A binder for this site on aralkylamine N-acetyltransferase from Drosophilinae has to cover exposed hydrophobic side chains while accommodating the carboxylates, histidines and serines around them. Burying nonpolar surface generally pays, but every polar group stripped of water needs a new partner. A series of nanobody mutants was ranked against this mixed surface. All structures and changes in binding were computed, and none was measured experimentally.

Target sequence: MAKPIADDIVVRQVDVGETEQLMTFLLAHYYPEEPLTAGTHPPEPEAADKEFLLSNVPFGTCFVALHEGRIVAAVVAGPKDSHEPEHMAEEARKYAGGKWGSILHLLSAVETATDVCRRFSVPSCLHVHALGVDPQLRGRNLGGRLMETVAQRGRDLGHQLVSVDCTSVYSARLVQRLGYQLINTLRYVDHLDASGQQVIRPPPPHESVQTFVLHL

Starting nanobody: EVQLLESGGGLVQPGGSLRLSCAASGFTISNYFMSWVRQAPGKGPEWVSGIISGINATYYARSVKGRFTISRDNSKNTLYLQMNSLRAEDTAVYYCARVSPGHILRLLRNLPEYRGQGTLVTVSS

In silico complex, binder last:
Amino acid sequence: MAKPIADDIVVRQVDVGETEQLMTFLLAHYYPEEPLTAGTHPPEPEAADKEFLLSNVPFGTCFVALHEGRIVAAVVAGPKDSHEPEHMAEEARKYAGGKWGSILHLLSAVETATDVCRRFSVPSCLHVHALGVDPQLRGRNLGGRLMETVAQRGRDLGHQLVSVDCTSVYSARLVQRLGYQLINTLRYVDHLDASGQQVIRPPPPHESVQTFVLHL
Amino acid sequence: EVQLLESGGGLVQPGGSLRLSCAASGFTISNYFMSWVRQAPGKGPEWVSGIISGINATYYARSVKGRFTISRDNSKNTLYLQMNSLRAEDTAVYYCARVSPGHILRLLRNLPEYRGQGTLVTVSS
Repeated sequence: MAKPIADDIVVRQVDVGETEQLMTFLLAHYYPEEPLTAGTHPPEPEAADKEFLLSNVPFGTCFVALHEGRIVAAVVAGPKDSHEPEHMAEEARKYAGGKWGSILHLLSAVETATDVCRRFSVPSCLHVHALGVDPQLRGRNLGGRLMETVAQRGRDLGHQLVSVDCTSVYSARLVQRLGYQLINTLRYVDHLDASGQQVIRPPPPHESVQTFVLHL
Repeated sequence: EVQLLESGGGLVQPGGSLRLSCAASGFTISNYFMSWVRQAPGKGPEWVSGIISGINATYYARSVKGRFTISRDNSKNTLYLQMNSLRAEDTAVYYCARVSPGHILRLLRNLPEYRGQGTLVTVSS
């Protein structure tokens, strides 16, 4: 299963009593650098965005790495099924006109193009929504350890597939190293609204969202 | 037309058990993420448990994990919730719902659009 945890790092499932601490970490070490968030205005994530991530905690598919009792990395994952493209399109329409709506506009297009449950003939998939690592702890493979923990949780639940939309070059490189299969690329400059304007403008070096899967 | 009919509620003492049933028509439950949602008097809705299509993956709120078991019988198009070790705080109207995993936030604010009329569970001495 998981590699032995080093004496100074503990990996465990997020408890529902920890949603405030989890969000504090994500606001510090996930959202500021995440290309969809950084590529839309205003800089801060909207309440609906944060609530969407936290809504995954009850599934028991969210994990944290702890160093001296402090969260230093986190992964948010949750299940999806073959109805996800329609669901994402509905959410994008519901929130149209704001920051979260712009993010959903892109994610809905990605979900429609990838349609992983139908594409791979699986009834369901475990999807990674967010991964954050404290920069002071980078170089210790915490992102990799958390992604492997999610994959094992997916196996234990009976999912046949893990999927992730890598919005950054760094997350794409990570999952490639872990043996994930690239199935779709959408360049940010190619994702336009009805007026022909680019919806998401991330800072360099992020050029595309790349969707990867791992067969479990 | 989508219809869901819950049954099996009633009065039970703490520590007791009940089994809720939800008969579905107008769609095949094994093709959807099916959930139980409850609403206690004076509180907002609370997601209780879910079962994802095709693989029998089951999910539980922390407050019920270890005590409640969700299941389905595809031949009867029926969803079940076995509730053991019942506590006073489990008192609520229980609804069977068809909902996508990503719509759980809507369940926390409003009862789901595709739900039954509910069945009352009262846990008291």

Residues are numbered sequentially along each chain, without an antibody numbering scheme. In the starting model, the binder's Phe33, Trp47, Tyr59 and Ile104 surrounded target Phe59. CDR2 lay against target Pro79 and the loops bearing Pro123 and His159, while CDR3 reached the helices carrying Glu51, His87 and Glu91.

## Y59L/R106S

With Y59L/R106S, predicted binding was essentially unchanged from the starting design. In CDR2, Tyr59 had rested against target Phe59, Pro79 and Leu157 and hydrogen-bonded to His159, whereas leucine reached only Phe59. In CDR3, serine gave up the salt bridges from Arg106 to target Glu90 and Glu91, but also removed a positive charge near Lys94. Binder Ala57 gained contact with target Leu157, and binder Leu105 lost target Glu51. The lost interactions may have been dispensable or offset, and the mutant was not kept.

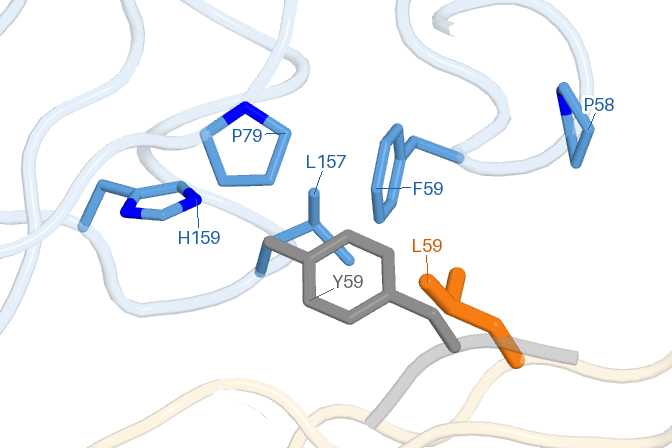
Y59L near target Phe59, Pro79, Leu157 and His159, with the old side chain gray, the new one orange and target residues blue. Only one of the repeated predictions is pictured each time, with dashes for its possible hydrogen bonds; the discussion ignores those that don't recur across predictions.

## S53E/L111W

S53E/L111W also left predicted binding about the same. Ser53 in CDR2 had only grazed target Pro123 and Ser124. Glutamate lay against Pro123 and Asp81 and hydrogen-bonded to Ser82, gains perhaps cancelled by repulsion from Asp81. Neither leucine nor tryptophan at CDR3 position 111 made lasting contact with the target. Neither change was retained.

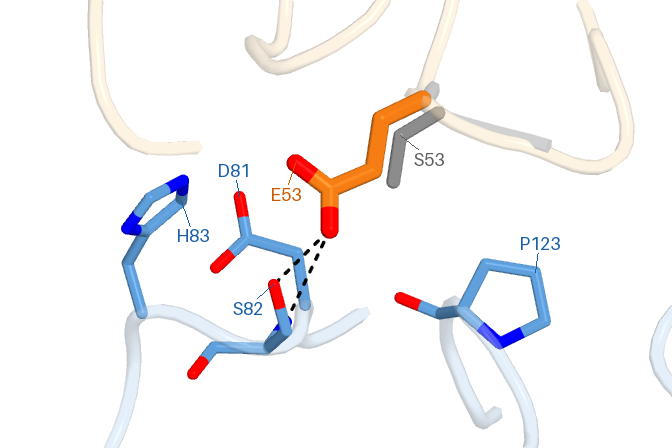
S53E beside target Asp81, Ser82, His83 and Pro123.

## F33L/Y59Q

F33L/Y59Q was predicted to weaken binding. Phe33 in CDR1 and Tyr59 in CDR2 had both met target Phe59, and the mutant could not be placed reliably. Removing both rings plausibly eroded this aromatic cluster, although their separate contributions were unresolved.

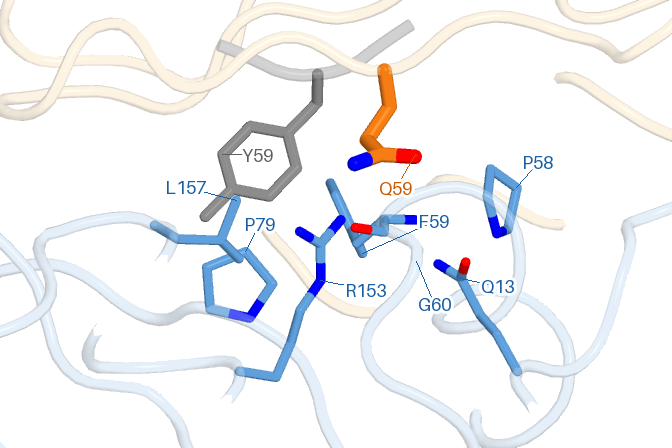
Y59Q with target Pro58, Phe59, Pro79 and Leu157.

## I55S

I55S was computed to be roughly neutral. Ile55 in CDR2 had contacted target Pro123, Gly158 and His159, of which serine kept only Pro123. Elsewhere, binder Ile52 met target Asp81, and binder Ser53 and Arg62 hydrogen-bonded to target Asp81 and Gln13, respectively. These gains may have balanced the lost packing. The starting nanobody remained the best design so far.

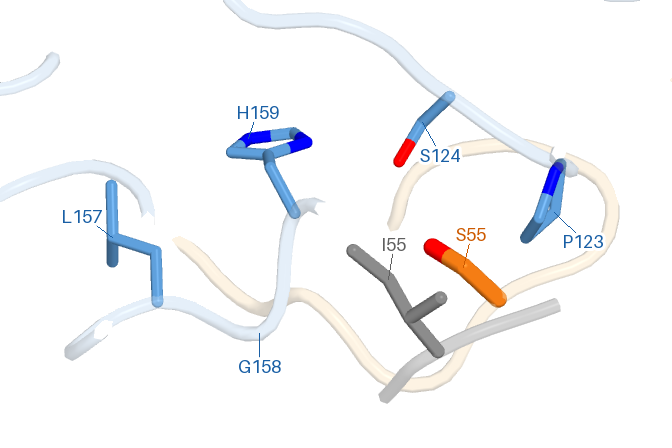
I55S near target Pro123, Gly158 and His159.

## F33R

Predicted binding was greatly reduced by F33R. The original CDR1 ring had rested on target Phe59, and no dependable arrangement emerged for the mutant. A charged guanidinium group is costly to dehydrate, which probably made it a poor neighbor for this hydrophobic patch.

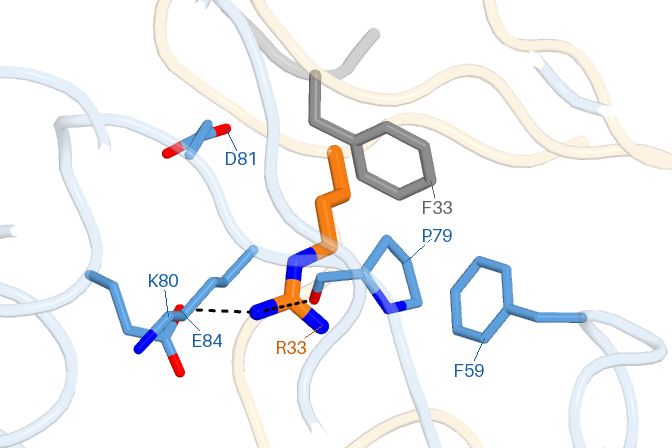
F33R with target Phe59, Pro79, Lys80 and Asp81.

## G54M

G54M was computed to be strongly unfavorable. Gly54 in CDR2 had only brushed target Pro123, and the mutant's binding geometry was uncertain, so contacts did not explain the result. The loop may have needed either the small size of glycine or the backbone angles it permits.

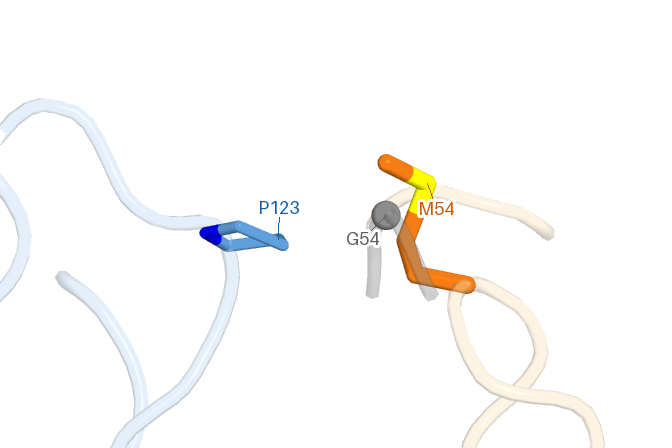
G54M beside target Pro123.

## I52T/A57K

The CDR2 mutant I52T/A57K was predicted to weaken binding greatly. Binder Ile52 had lain against target Pro79 and Ser124, and binder Ala57 had just reached target Leu157. The new contacts could not be assigned with confidence. Threonine may have been too short to engage the site, or lysine may have carried charge onto a nonpolar surface.

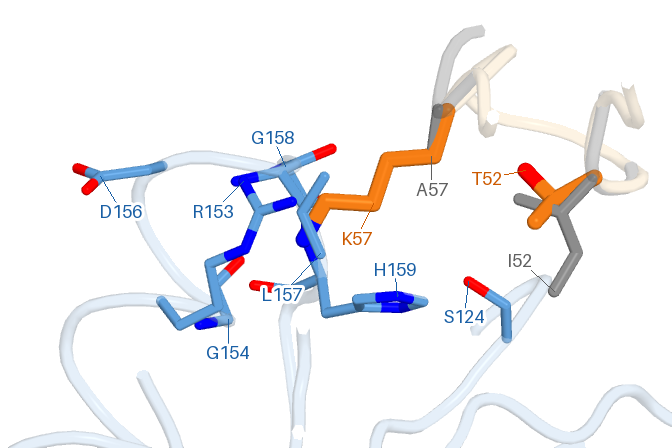
I52T/A57K laid onto the earlier design's pose, near target Ser124, Arg153, Leu157 and His159.

## S53Y

S53Y reduced predicted binding. The small CDR2 serine had sat at the edge of target Pro123 and Ser124, and the tyrosine mutant had no well-defined placement. Since glutamate had been tolerated here, the bulk of a rigid ring was a likelier cause than the loss of serine itself.

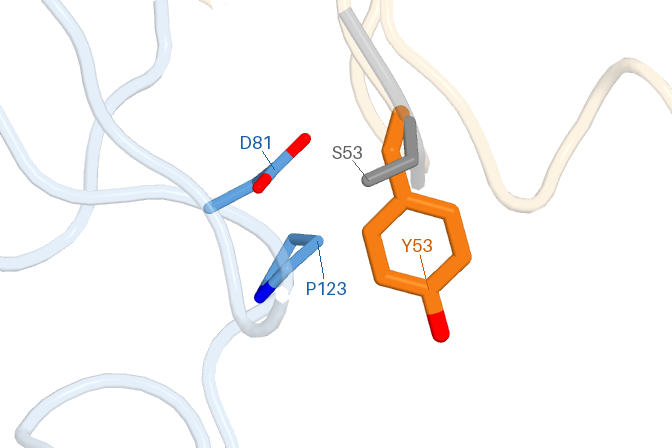
S53Y near target Asp81 and Pro123.

## G54W/P101W

For G54W/P101W, predicted binding was sharply reduced. Gly54 had skirted target Pro123, and Pro101 in CDR3 had fitted against target Pro79 and Lys80. No trustworthy complex was obtained with the tryptophans. The G54M result suggested that replacing glycine could suffice for the loss, leaving the effect of P101W unknown.

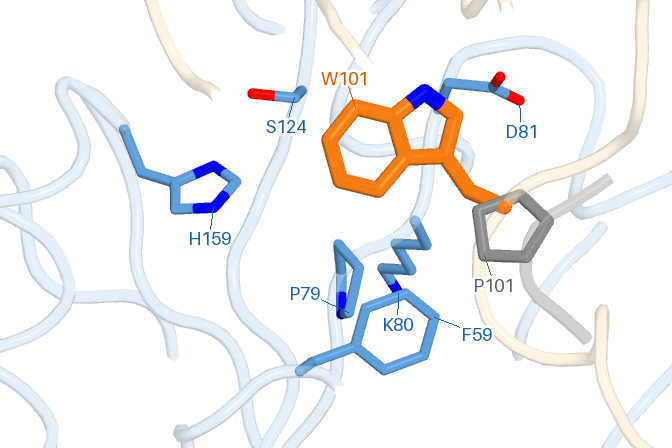
P101W with target Phe59, Pro79, Lys80 and Asp81.

## I52E/A57I

I52E/A57I was predicted to strengthen binding greatly, and it replaced the starting nanobody as the best design so far. Where Ile52 had offered only nonpolar contact to target Pro79 and Ser124, glutamate hydrogen-bonded to Ser124 and His159. Ile57 covered target Leu157, Gly158 and His159, a stretch that alanine had scarcely reached.

Other residues adjusted as well. Binder Ile55 lost target His159, binder Pro101 gained target Phe59, and binder Leu105 added contact with target Leu54 and a backbone hydrogen bond to target Ser55. A carboxylate facing hydrogen-bond donors, beside a larger hydrophobe, plausibly matched this mixed surface better, but neither change was tested alone.

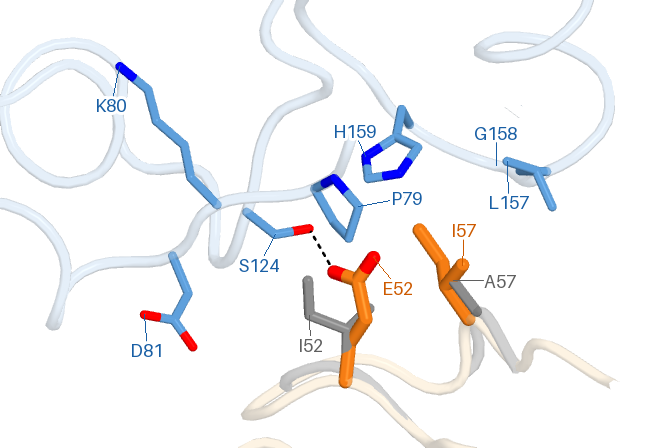
I52E/A57I among target Pro79, Ser124, Leu157, Gly158 and His159.

## I55K/G102A

Against this new background, I55K/G102A was computed to be highly unfavorable. Ile55 had rested on target Pro123, whereas lysine only skimmed Pro123, Gly158 and Gln160. In CDR3, Gly102 had lightly touched target Phe52 and Ser55, but alanine met target His87 and formed a backbone hydrogen bond with it.

Binder Ser100 lost its own hydrogen bond to His87, and binder Pro101 and Leu105 separated from target Phe59 and Leu54, respectively. The added methyl group may have displaced CDR3, although the lysine could also have been responsible.

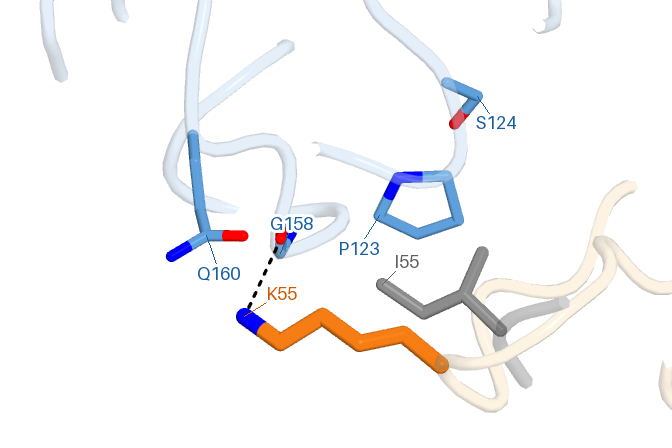
I55K near target Pro123, Gly158 and Gln160.

## S100H

Predicted binding was improved by S100H, which was carried forward. Ser100 in CDR3 had touched and hydrogen-bonded to target His87. Histidine stayed against His87 and hydrogen-bonded to target Glu84. The longer imidazole side chain probably helped by spanning neighboring turns of the target helix.

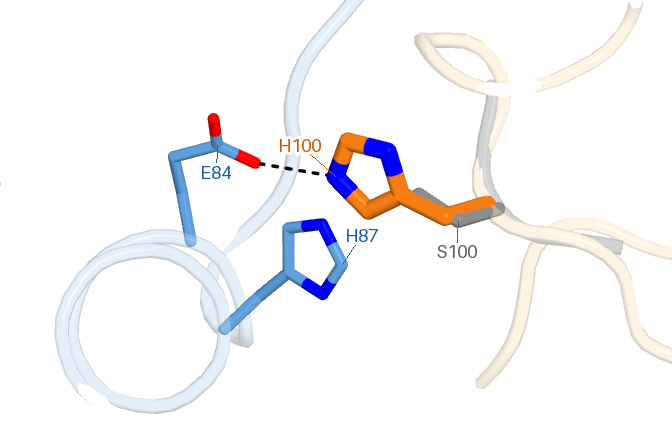
S100H beside target Glu84 and His87.

## P101F/R106H

P101F/R106H was predicted to weaken binding severely. Phenylalanine retained proline's contacts with target Phe59 and Pro79 and added Lys80 and Asp81. Position 106 traded its salt bridge to target Glu91 for a hydrogen bond to target Glu51. Binder His103 lost its packing against Glu91, while binder His100 gained a hydrogen bond to target His87.

These contacts did not readily explain so large a loss. Because Arg106 had earlier been replaced without evident cost, suspicion fell on the loss of proline's constraint on CDR3, although no mutant isolated it.

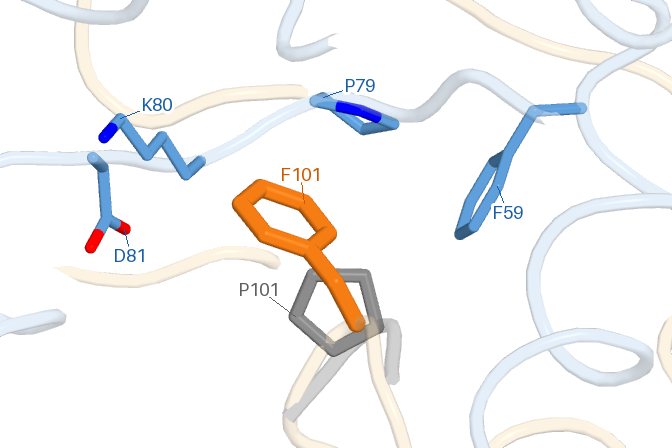
P101F with target Phe59, Pro79, Lys80 and Asp81.

## I55S revisited

Made in the design carrying I52E/A57I/S100H, I55S was computed to be favorable and was kept. Both isoleucine and serine contacted target Pro123, and binder Tyr32 lost contact with target His83, so the contacts gave no clear reason for the gain. In this background Ile57 covered target Gly158 and His159, perhaps making a large hydrophobe at position 55 redundant. The same change had been neutral in the starting nanobody, so its value depended on the surrounding sequence.

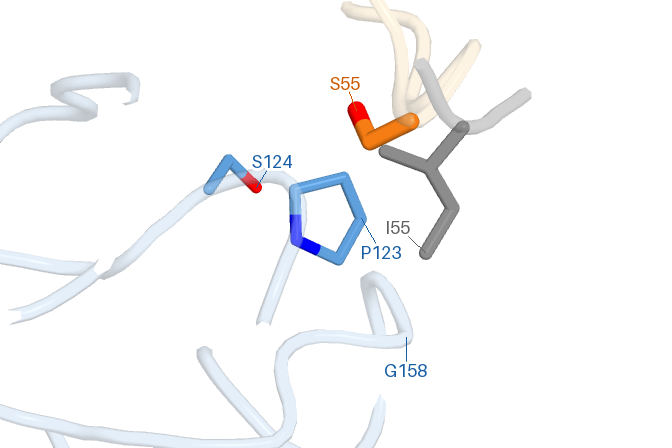
I55S beside target Pro123, Ser124 and Gly158.

## R106K

R106K left predicted binding effectively unchanged and was not adopted. Lysine remained near the like charge of target Lys94 but lacked arginine's salt bridge to target Glu91, against which binder His103 also ceased to pack. As with Y59L/R106S, the bridge seemed to be worth little, possibly because attraction and repulsion lay so close together.

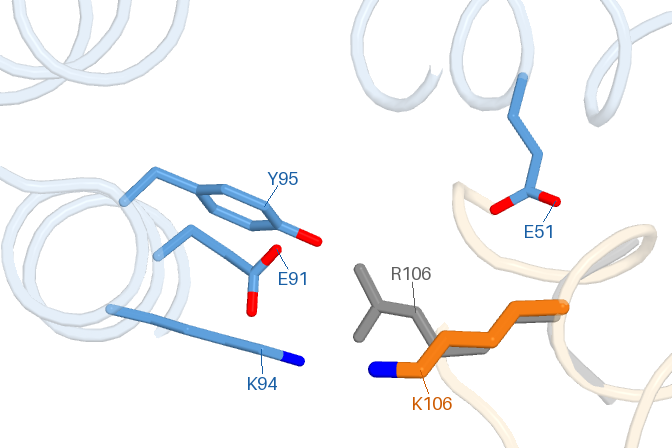
R106K with target Glu51, Glu91, Lys94 and Tyr95.

## R109H

With R109H, predicted binding was reduced. Arg109 in CDR3 had formed a salt bridge with target Glu51, whereas histidine made no persistent contact. Binder His103 gained packing against target His87, but this did not compensate. Shorter and mostly uncharged, histidine was probably unable to replace the ion pair.

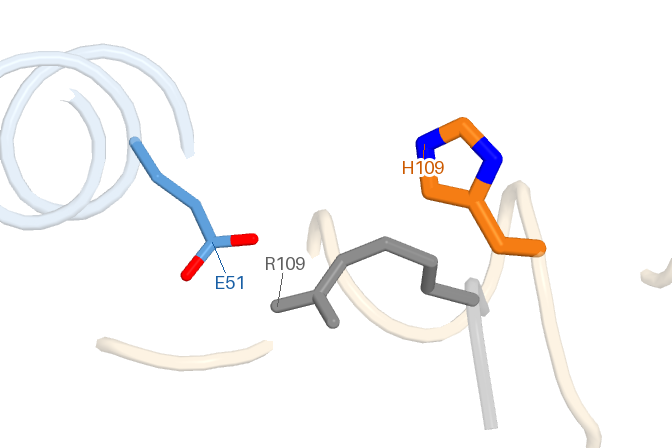
R109H near target Glu51.

## What the predictions favored

The best design overall carried I52E/I55S/A57I/S100H. Its interface was modelled with confidence, and its predicted binding was greatly improved over the start.

Final nanobody: EVQLLESGGGLVQPGGSLRLSCAASGFTISNYFMSWVRQAPGKGPEWVSGIESGSNITYYARSVKGRFTISRDNSKNTLYLQMNSLRAEDTAVYYCARVHPGHILRLLRNLPEYRGQGTLVTVSS

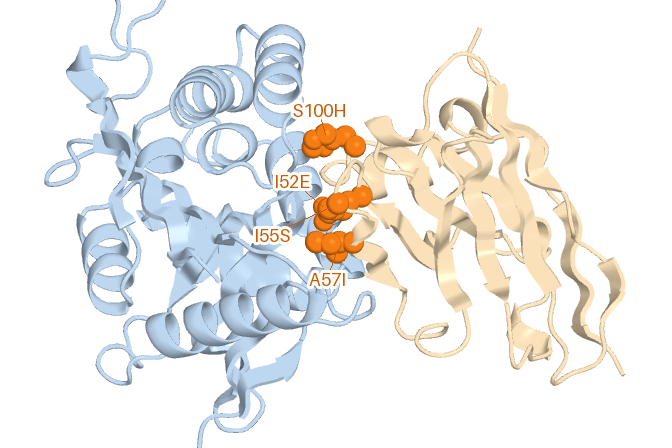
The final complex, with the target pale blue, the binder pale orange and the side chains of I52E/I55S/A57I/S100H as orange spheres.

The predictions favored a hydrophobic center around target Phe59, supplied by binder Phe33, Trp47, Tyr59, Pro101 and Ile104, although leucine was tolerated at position 59 in one pairing. In CDR2, they favored Glu52 hydrogen-bonding to target Ser124 together with Ile57 against target Leu157, and in that setting a small serine at position 55. In CDR3, they preferred His100 facing target Glu84 and His87, and Arg109 paired with target Glu51, while position 106 appeared more permissive.

The changes to avoid, by the same predictions, were a positive charge at binder position 33, a bulky ring at 53, a large side chain in place of Gly54 and loss of the Arg109 salt bridge. Aromatic replacements for Pro101 also appeared risky, as did F33L/Y59Q, I52T/A57K and I55K/G102A, but that evidence came only from paired changes.